The target is the DUF1127 domain-containing protein from Starkeya novella.

Target sequence: MHTPTTIPPLTPRPAPAAERATERRRVDRENATRLARTYDERLQVMAKDVEHILARQDSVTPDDLATLGWTSAEIVEMSPEALNIVRARATRHAH

Starting nanobody, numbered sequentially along the chain: EVQLVESGGGLVQPGGSLRLSCAASDYISSLDIVGWYRQAPGKGREFVAAIFSSGRIDYADSVKGRFTISRDNSKNTVYLQMNSLRAEDTAVYYCAAVDLGPSHAEYWGQGTQVTVSS

Co-folded model of the target and the binder:
């Protein structure tokens, strides 16, 4: 099951104990620090999620983003620009 | 273009209550999400509460249990009922809305001041 969780997988628990808990701790810490990243980096992650949603349906809703784990604060502040980024890319390719 | 106008702010003692209103110039039911933010002097803007067109409601942890967001489509208005107010709730409160349709735009009101002080 390597399919479509959020683009960066945030599930170190299911990782088999191939190495040790040490490696899972490192991955957990790296995922947590990504959540503290700059606005621009979070915006690009949301744009990628928006692009993924639009590959499967004609529109994106705030509920689609909330289901992926985005907070209401992030959705209100970032989703119009994330959609703008994705639609600008599509305009260059589609027409 | 949607215009949002906040009202209901004022001066209140700790433990008191206020109800904020956010009136929209267009059908509020066409907006995908309507929410409240606040900004205290010298601080960043903080999420307070939001109501989605689907009916989903979210609150910031700092206000959960004390604040209630609601929507009245017939009055084209979203309300924020604020109970058990504390000094740290002092801020300018902004209404914000998002429409992710073809125009994919966000809208902000000009804000209403809430001051909680003895």
């Amino acid at each position: 099951m390597h399919t479509p969780t959020t683009i960066p997988p945030l599930t170190p628990r299911p990782a088999p104990a191939a190495e040790r808990a040490t490696e899972r701790r490192r991955v957990d810490r790296e995922n947590a620090t990504r959540l503290a990243r700059t606005y621009d980096e979070r915006l690009q992650v949301m744009a990628k999620d928006v692009e993924h949603i639009l590959a499967r349906q004609d529109s994106v809703t705030p509920d689609d983003l909330a289901t992926l784990g985005w907070t209401s604060a992030e959705i209100v502040e970032m989703s119009p620009e994330a959609l703008n980024i994705v639609r600008a890319r599509a305009t260059r390719h589609a027409h | 273009e949607v215009q949002l106008v906040e009202s209901g702010g004022g001066l209140v003692q700790p433990g008191g209550s206020l109800r904020l209103s956010c009136a929209a110039s267009d059908y509020i039911s066409s907006l995908d999400i309507v929410g409240w933010y606040r900004q205290a002097p010298g601080k960043g803007r903080e999420f307070v509460a939001a109501i989605f067109s689907s009916g989903r409601i979210d609150y910031a942890d700092s206000v959960k249990g004390r604040f209630t967001i609601s929507r009245d489509n017939s009055k084209n208005t979203v309300y924020l009922q604020m109970n058990s107010l504390r000094a740290e709730d002092t801020a300018v409160y902004y209404c914000a809305a998002v429409d992710l349709g073809p125009s994919h735009a966000e809208y902000w009101g000009q804000g209403t001041q809430v001051t909680v002080s003895s």

All structures and binding outcomes here are computed predictions, not measurements.

## Mutant 1

D58Y/L100I/G101N gives a large loss in predicted affinity relative to the baseline, the starting nanobody. In the baseline, CDR2 Asp58 hydrogen-bonds to target Ser72, CDR3 Leu100 rests against target Thr61, Pro62, Ser79, Pro80 and Leu83, and Gly101 grazes that leucine. The mutant cannot be placed reliably, leaving the cause unresolved.

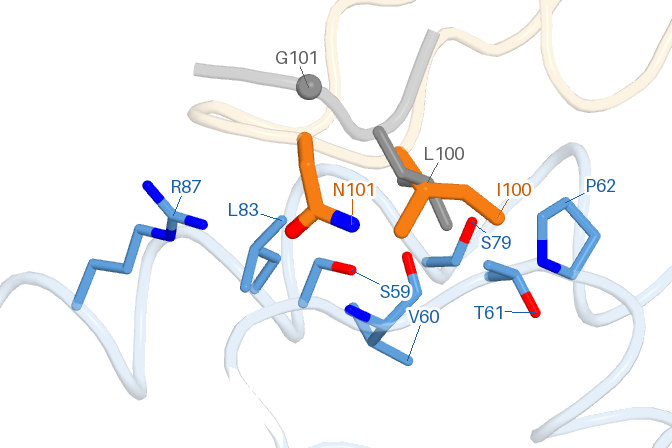
L100I/G101N overlaid on the baseline pose near target Pro62, Leu83 and Arg87, with old side chains gray, new ones orange and target residues blue. Each close-up shows one of several predicted models, with close polar atoms joined by dashes; the text follows the consensus of the predictions, so the two can differ.

## Mutant 2

F52H/A96G/L100E likely binds far more loosely than the baseline. CDR2 Phe52 normally covers target Pro62, Asp63, Ala66 and Ser72, while CDR3 Ala96 only brushes target Val76. No dependable pose emerges; histidine and glutamate may be too polar for these largely nonpolar patches.

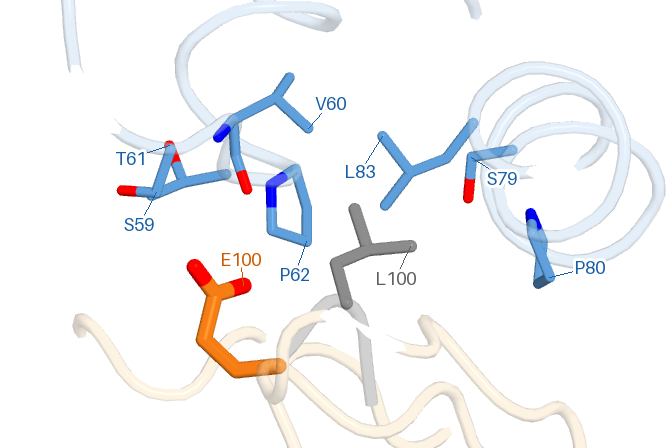
L100E overlaid on the baseline pose near target Pro62, Ser79 and Leu83.

## Mutant 3

Per the model, L100T probably lowers affinity sharply. This single mutation leaves the binding mode uncertain, which establishes position 100 as sensitive. Threonine, shorter and more polar than leucine, plausibly fails to fill the space between target Pro62 and Leu83.

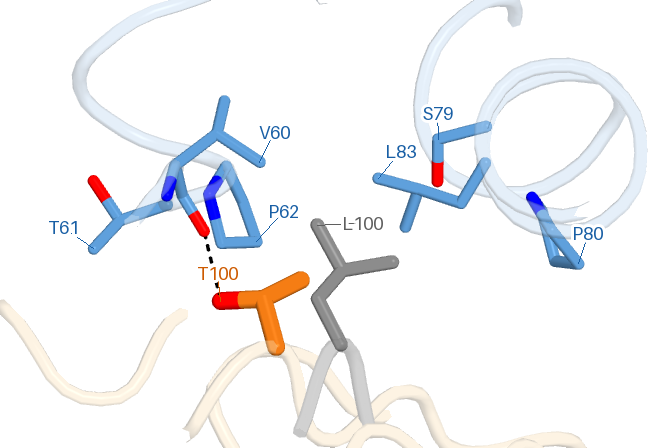
L100T beside target Pro62, Pro80 and Leu83.

## Mutant 4

S54D/L100R/G101F produces a steep drop in predicted affinity, with no reliable pose. CDR2 Ser54 hydrogen-bonds to target Asp63 in the baseline, so aspartate could introduce repulsion. Arginine also brings charge to the Leu100 site, and phenylalanine crowds a glycine position, but these effects cannot be separated.

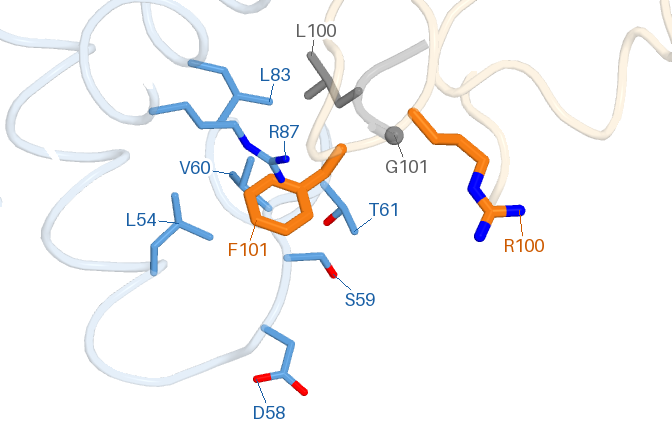
L100R/G101F overlaid on the baseline pose near target Val60, Leu83 and Arg87.

## Mutant 5

D58N/V98F/L100F is expected to bind much more weakly than the baseline. CDR3 Val98 sits against target Val76 and Pro80, where a ring may not fit, and Asn58 removes the charge beside target Ser72. Without a trustworthy pose, Phe100 cannot be judged separately.

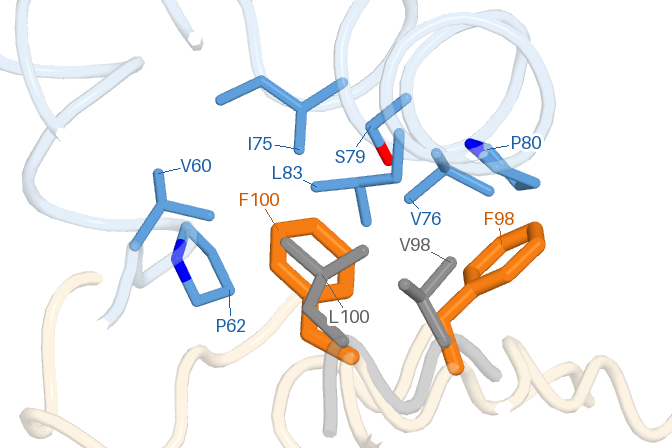
V98F/L100F near target Val76, Pro80 and Leu83.

## Mutant 6

D32K/D58E/L100Y probably lowers affinity, according to the model. The mutations reverse the charge of CDR1 Asp32 beside target Pro62, lengthen the partner of target Ser72 and replace Leu100 with a polar ring. The pose is uncertain, so the loss has no clear structural explanation.

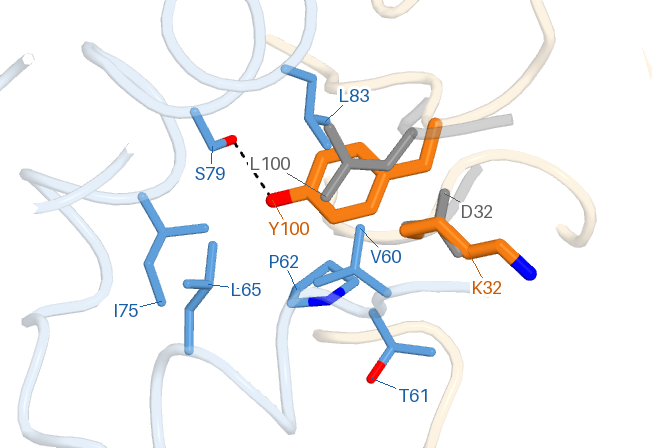
D32K/L100Y near target Pro62, Ser79 and Leu83.

## Mutant 7

E106N yields a gain in predicted affinity. CDR3 Glu106 only skims target Val76, Glu77 and Pro80, whereas Asn106 hydrogen-bonds to the Val76 backbone and lies against Pro80. The neutral amide supplies a donor that glutamate lacks and may relieve repulsion from Glu77. This mutant becomes the baseline.

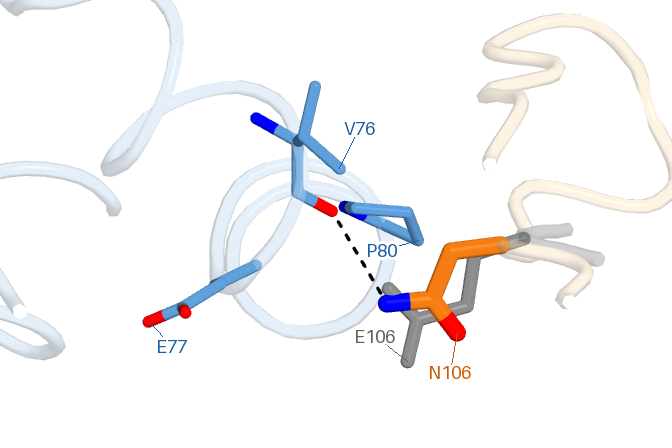
E106N beside target Val76, Glu77 and Pro80.

## Mutant 8

D32Y/F52G/G101D likely binds far less tightly than the baseline, and its placement is unresolved. Glycine removes the Phe52 ring from target Pro62, Asp63 and Ser72, a plausible cost. However, the Asp32 contact with target Pro62 and the Gly101 backbone hydrogen bond to target Arg87 may also be disturbed.

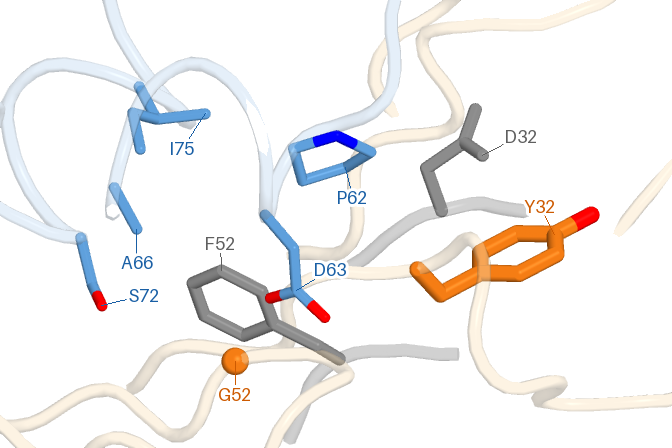
D32Y/F52G near target Pro62, Asp63 and Ser72.

## Mutant 9

The model indicates that D32Q/R56Y/L100W probably boosts affinity. Trp100 gives up leucine's contact with target Pro80 but reaches Val60 and Leu65 and hydrogen-bonds to Ser79. Gln32 retains target Pro62, and CDR2 position 56 stays peripheral. Elsewhere, Phe52 gains target Ile75, and CDR3 His104 gains a backbone hydrogen bond to target Asn84. The broad indole, with its NH donor, is the likeliest contributor, though it is not tested alone. All three mutations enter the baseline.

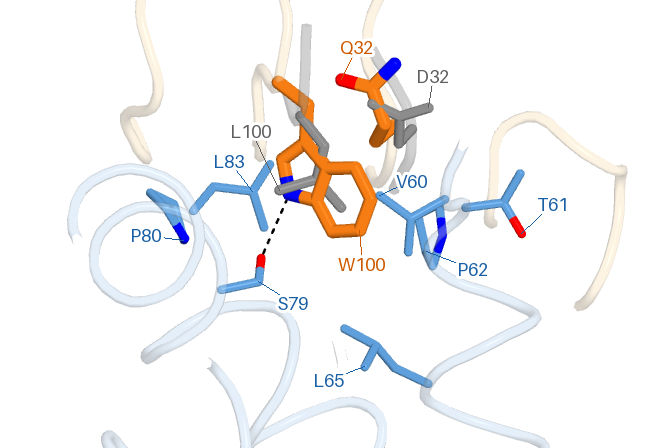
D32Q/L100W near target Val60, Pro62, Leu65 and Ser79.

## Mutant 10

Y56F/G101D/H104S raises predicted affinity. Asp101 forms a salt bridge with target Arg87, which glycine was only grazing, and the Trp100 backbone now hydrogen-bonds to that arginine. Ser104 covers less of the target helix than histidine but keeps the Pro80 contact, a backbone hydrogen bond to Asn84 and a hydrogen bond to Arg87. Phe56 remains marginal. The charge pair may explain the gain, although G101D is also present in mutant 8, so its company matters. This mutant is the new baseline.

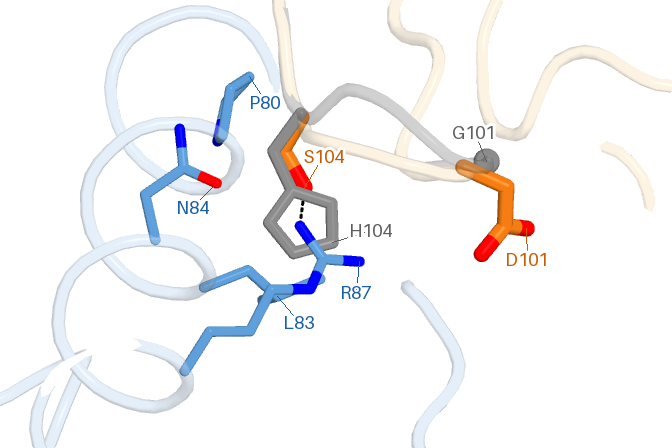
G101D/H104S near target Pro80, Asn84 and Arg87.

## Mutant 11

F56M/D58S/V98N is predicted to bind much more loosely than the baseline, without a dependable pose. Phe56 has little contact to lose. More plausibly, serine cannot reproduce the Asp58 bond to target Ser72, or polar Asn98 suits target Val76 and Pro80 poorly.

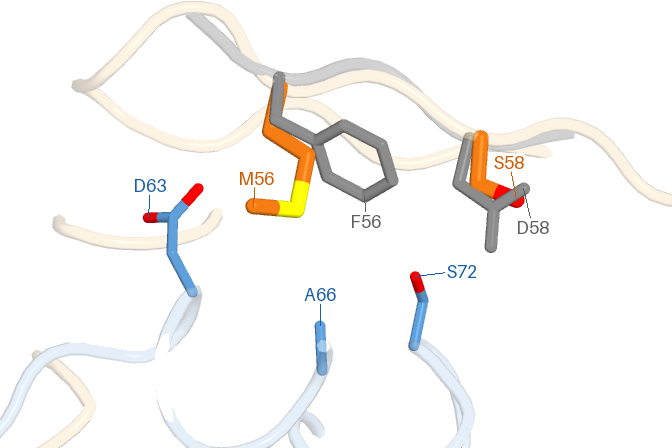
F56M/D58S overlaid on the baseline pose near target Asp63, Ala66 and Ser72.

## Mutant 12

By the model's estimate, F56D/S103T/N106R probably reduces affinity greatly. Asp56 places a negative charge near target Asp63, while CDR3 position 103 stays peripheral. Arg106 hydrogen-bonds to the backbone of target Val76 and Glu77 but leaves Pro80, and framework Tyr37 loses its hydrogen bond to Glu77. Repulsion and these lost contacts may outweigh what arginine adds.

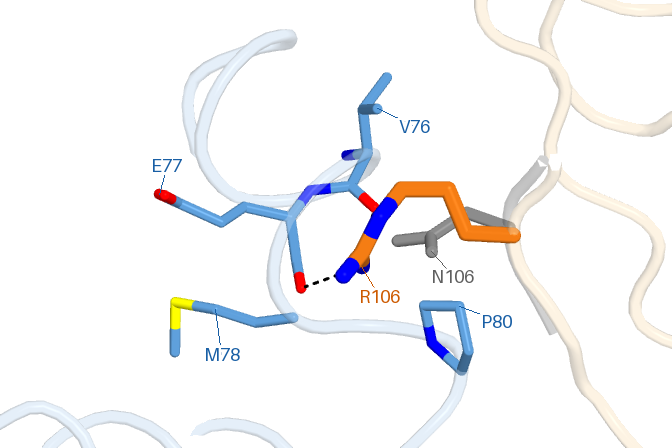
N106R beside target Val76, Glu77 and Pro80.

## Mutant 13

F52W/S103T/N106A brings a large loss in predicted affinity, and the binding mode is uncertain. Alanine cannot supply the amide that Asn106 offers the target Val76 backbone. Tryptophan may also be too bulky for the Phe52 site between target Pro62 and Ile75.

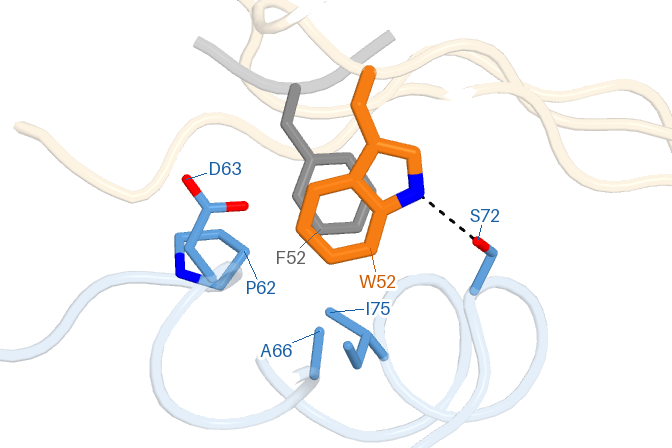
F52W near target Pro62, Ser72 and Ile75.

## Mutant 14

I33L/F56Y/S104D is likely a far weaker binder than the baseline. CDR1 Ile33 fits against target Pro62, Ile75 and Val76, and Ser104 bonds to target Asn84 and Arg87. Leucine alters the branching and aspartate adds charge near Asp101, but with no reliable pose, the cause remains open.

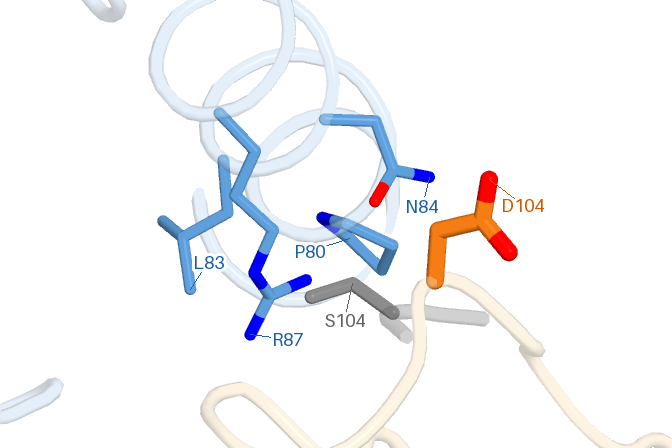
S104D overlaid on the baseline pose near target Pro80, Asn84 and Arg87.

## Mutant 15

Per the model, F52V/S54P/S104A probably weakens binding substantially. The nanobody shifts to a different pose, in which Val52 touches only target Pro62 and Val76. Pro54 loses the hydrogen bond to target Asp63, and Ala104 has only a backbone bond to target Arg87. Removing a ring and both hydroxyls may leave too little to hold the original orientation.

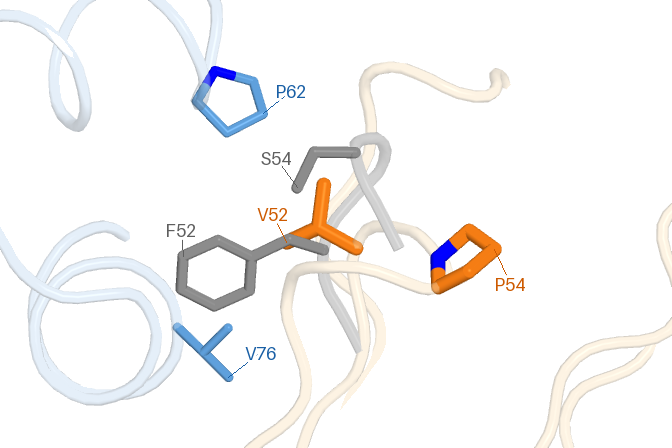
F52V/S54P near target Pro62 and Val76, with the baseline nanobody overlaid on the new pose.

## Mutant 16

Q32D/W100F/S104F causes a large fall in predicted affinity. Asp32 still touches target Pro62. Phe100 keeps tryptophan's nonpolar contacts and reaches target Ile75, which Phe52 loses, but the hydrogen bonds from position 100 to Ser79 and Arg87 disappear. Phe104 lies along target Leu83, Asn84 and Arg87, giving up Pro80 and its own bond to Arg87. Nonpolar contact apparently does not compensate for these polar losses.

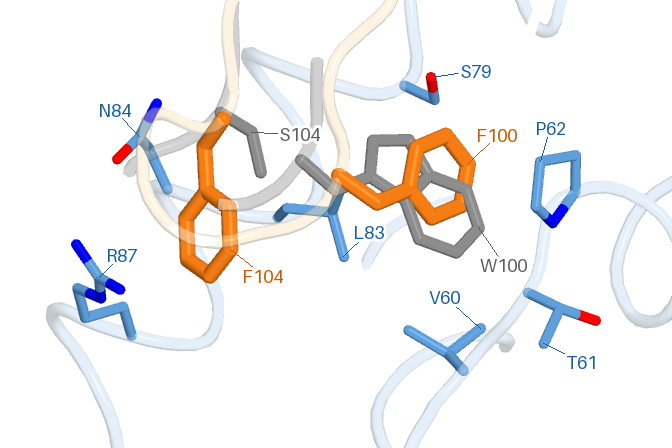
W100F/S104F near target Ser79, Leu83 and Arg87, with the baseline nanobody overlaid on the new pose.

## Final design and target preferences

Mutant 10 is the best design overall, carrying D32Q/R56F/L100W/G101D/H104S/E106N. It is predicted to bind far better than the starting nanobody, with a confidently modelled interface.

Final sequence: EVQLVESGGGLVQPGGSLRLSCAASDYISSLQIVGWYRQAPGKGREFVAAIFSSGFIDYADSVKGRFTISRDNSKNTVYLQMNSLRAEDTAVYYCAAVDWDPSSANYWGQGTQVTVSS

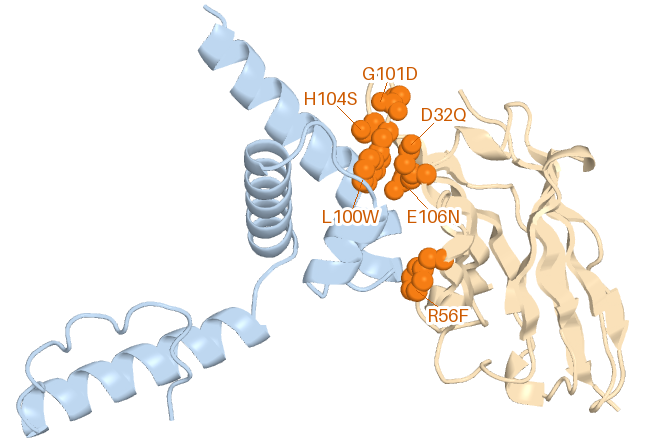
The final complex, with the target pale blue, the nanobody pale orange and side chains that differ from the start as orange spheres.

The predictions favor a nonpolar core over the target helices, edged by well-placed hydrogen bonds. Binder position 100 does best with tryptophan, which spans target Val60, Pro62, Leu65 and Leu83 and bonds to Ser79. Binder Ile33, Phe52 and Val98 supply close-fitting nonpolar contact around target Pro62, Ile75, Val76 and Pro80, supported by framework Tyr37 and Phe47 near target Ala73.

At the edges, the predictions favor a neutral amide at binder position 106 for the target Val76 backbone, and Asp101 with a small hydroxyl at 104 for target Arg87. Binder Ser54 and Asp58 are worth keeping for target Asp63 and Ser72.

Features to avoid are small polar or charged residues at binder position 100, replacements for Phe52, Asp58 or Val98, and acidic groups near target Asp63 or Glu77. Only L100T and E106N are tested alone, so the remaining preferences are inferred from combined mutations.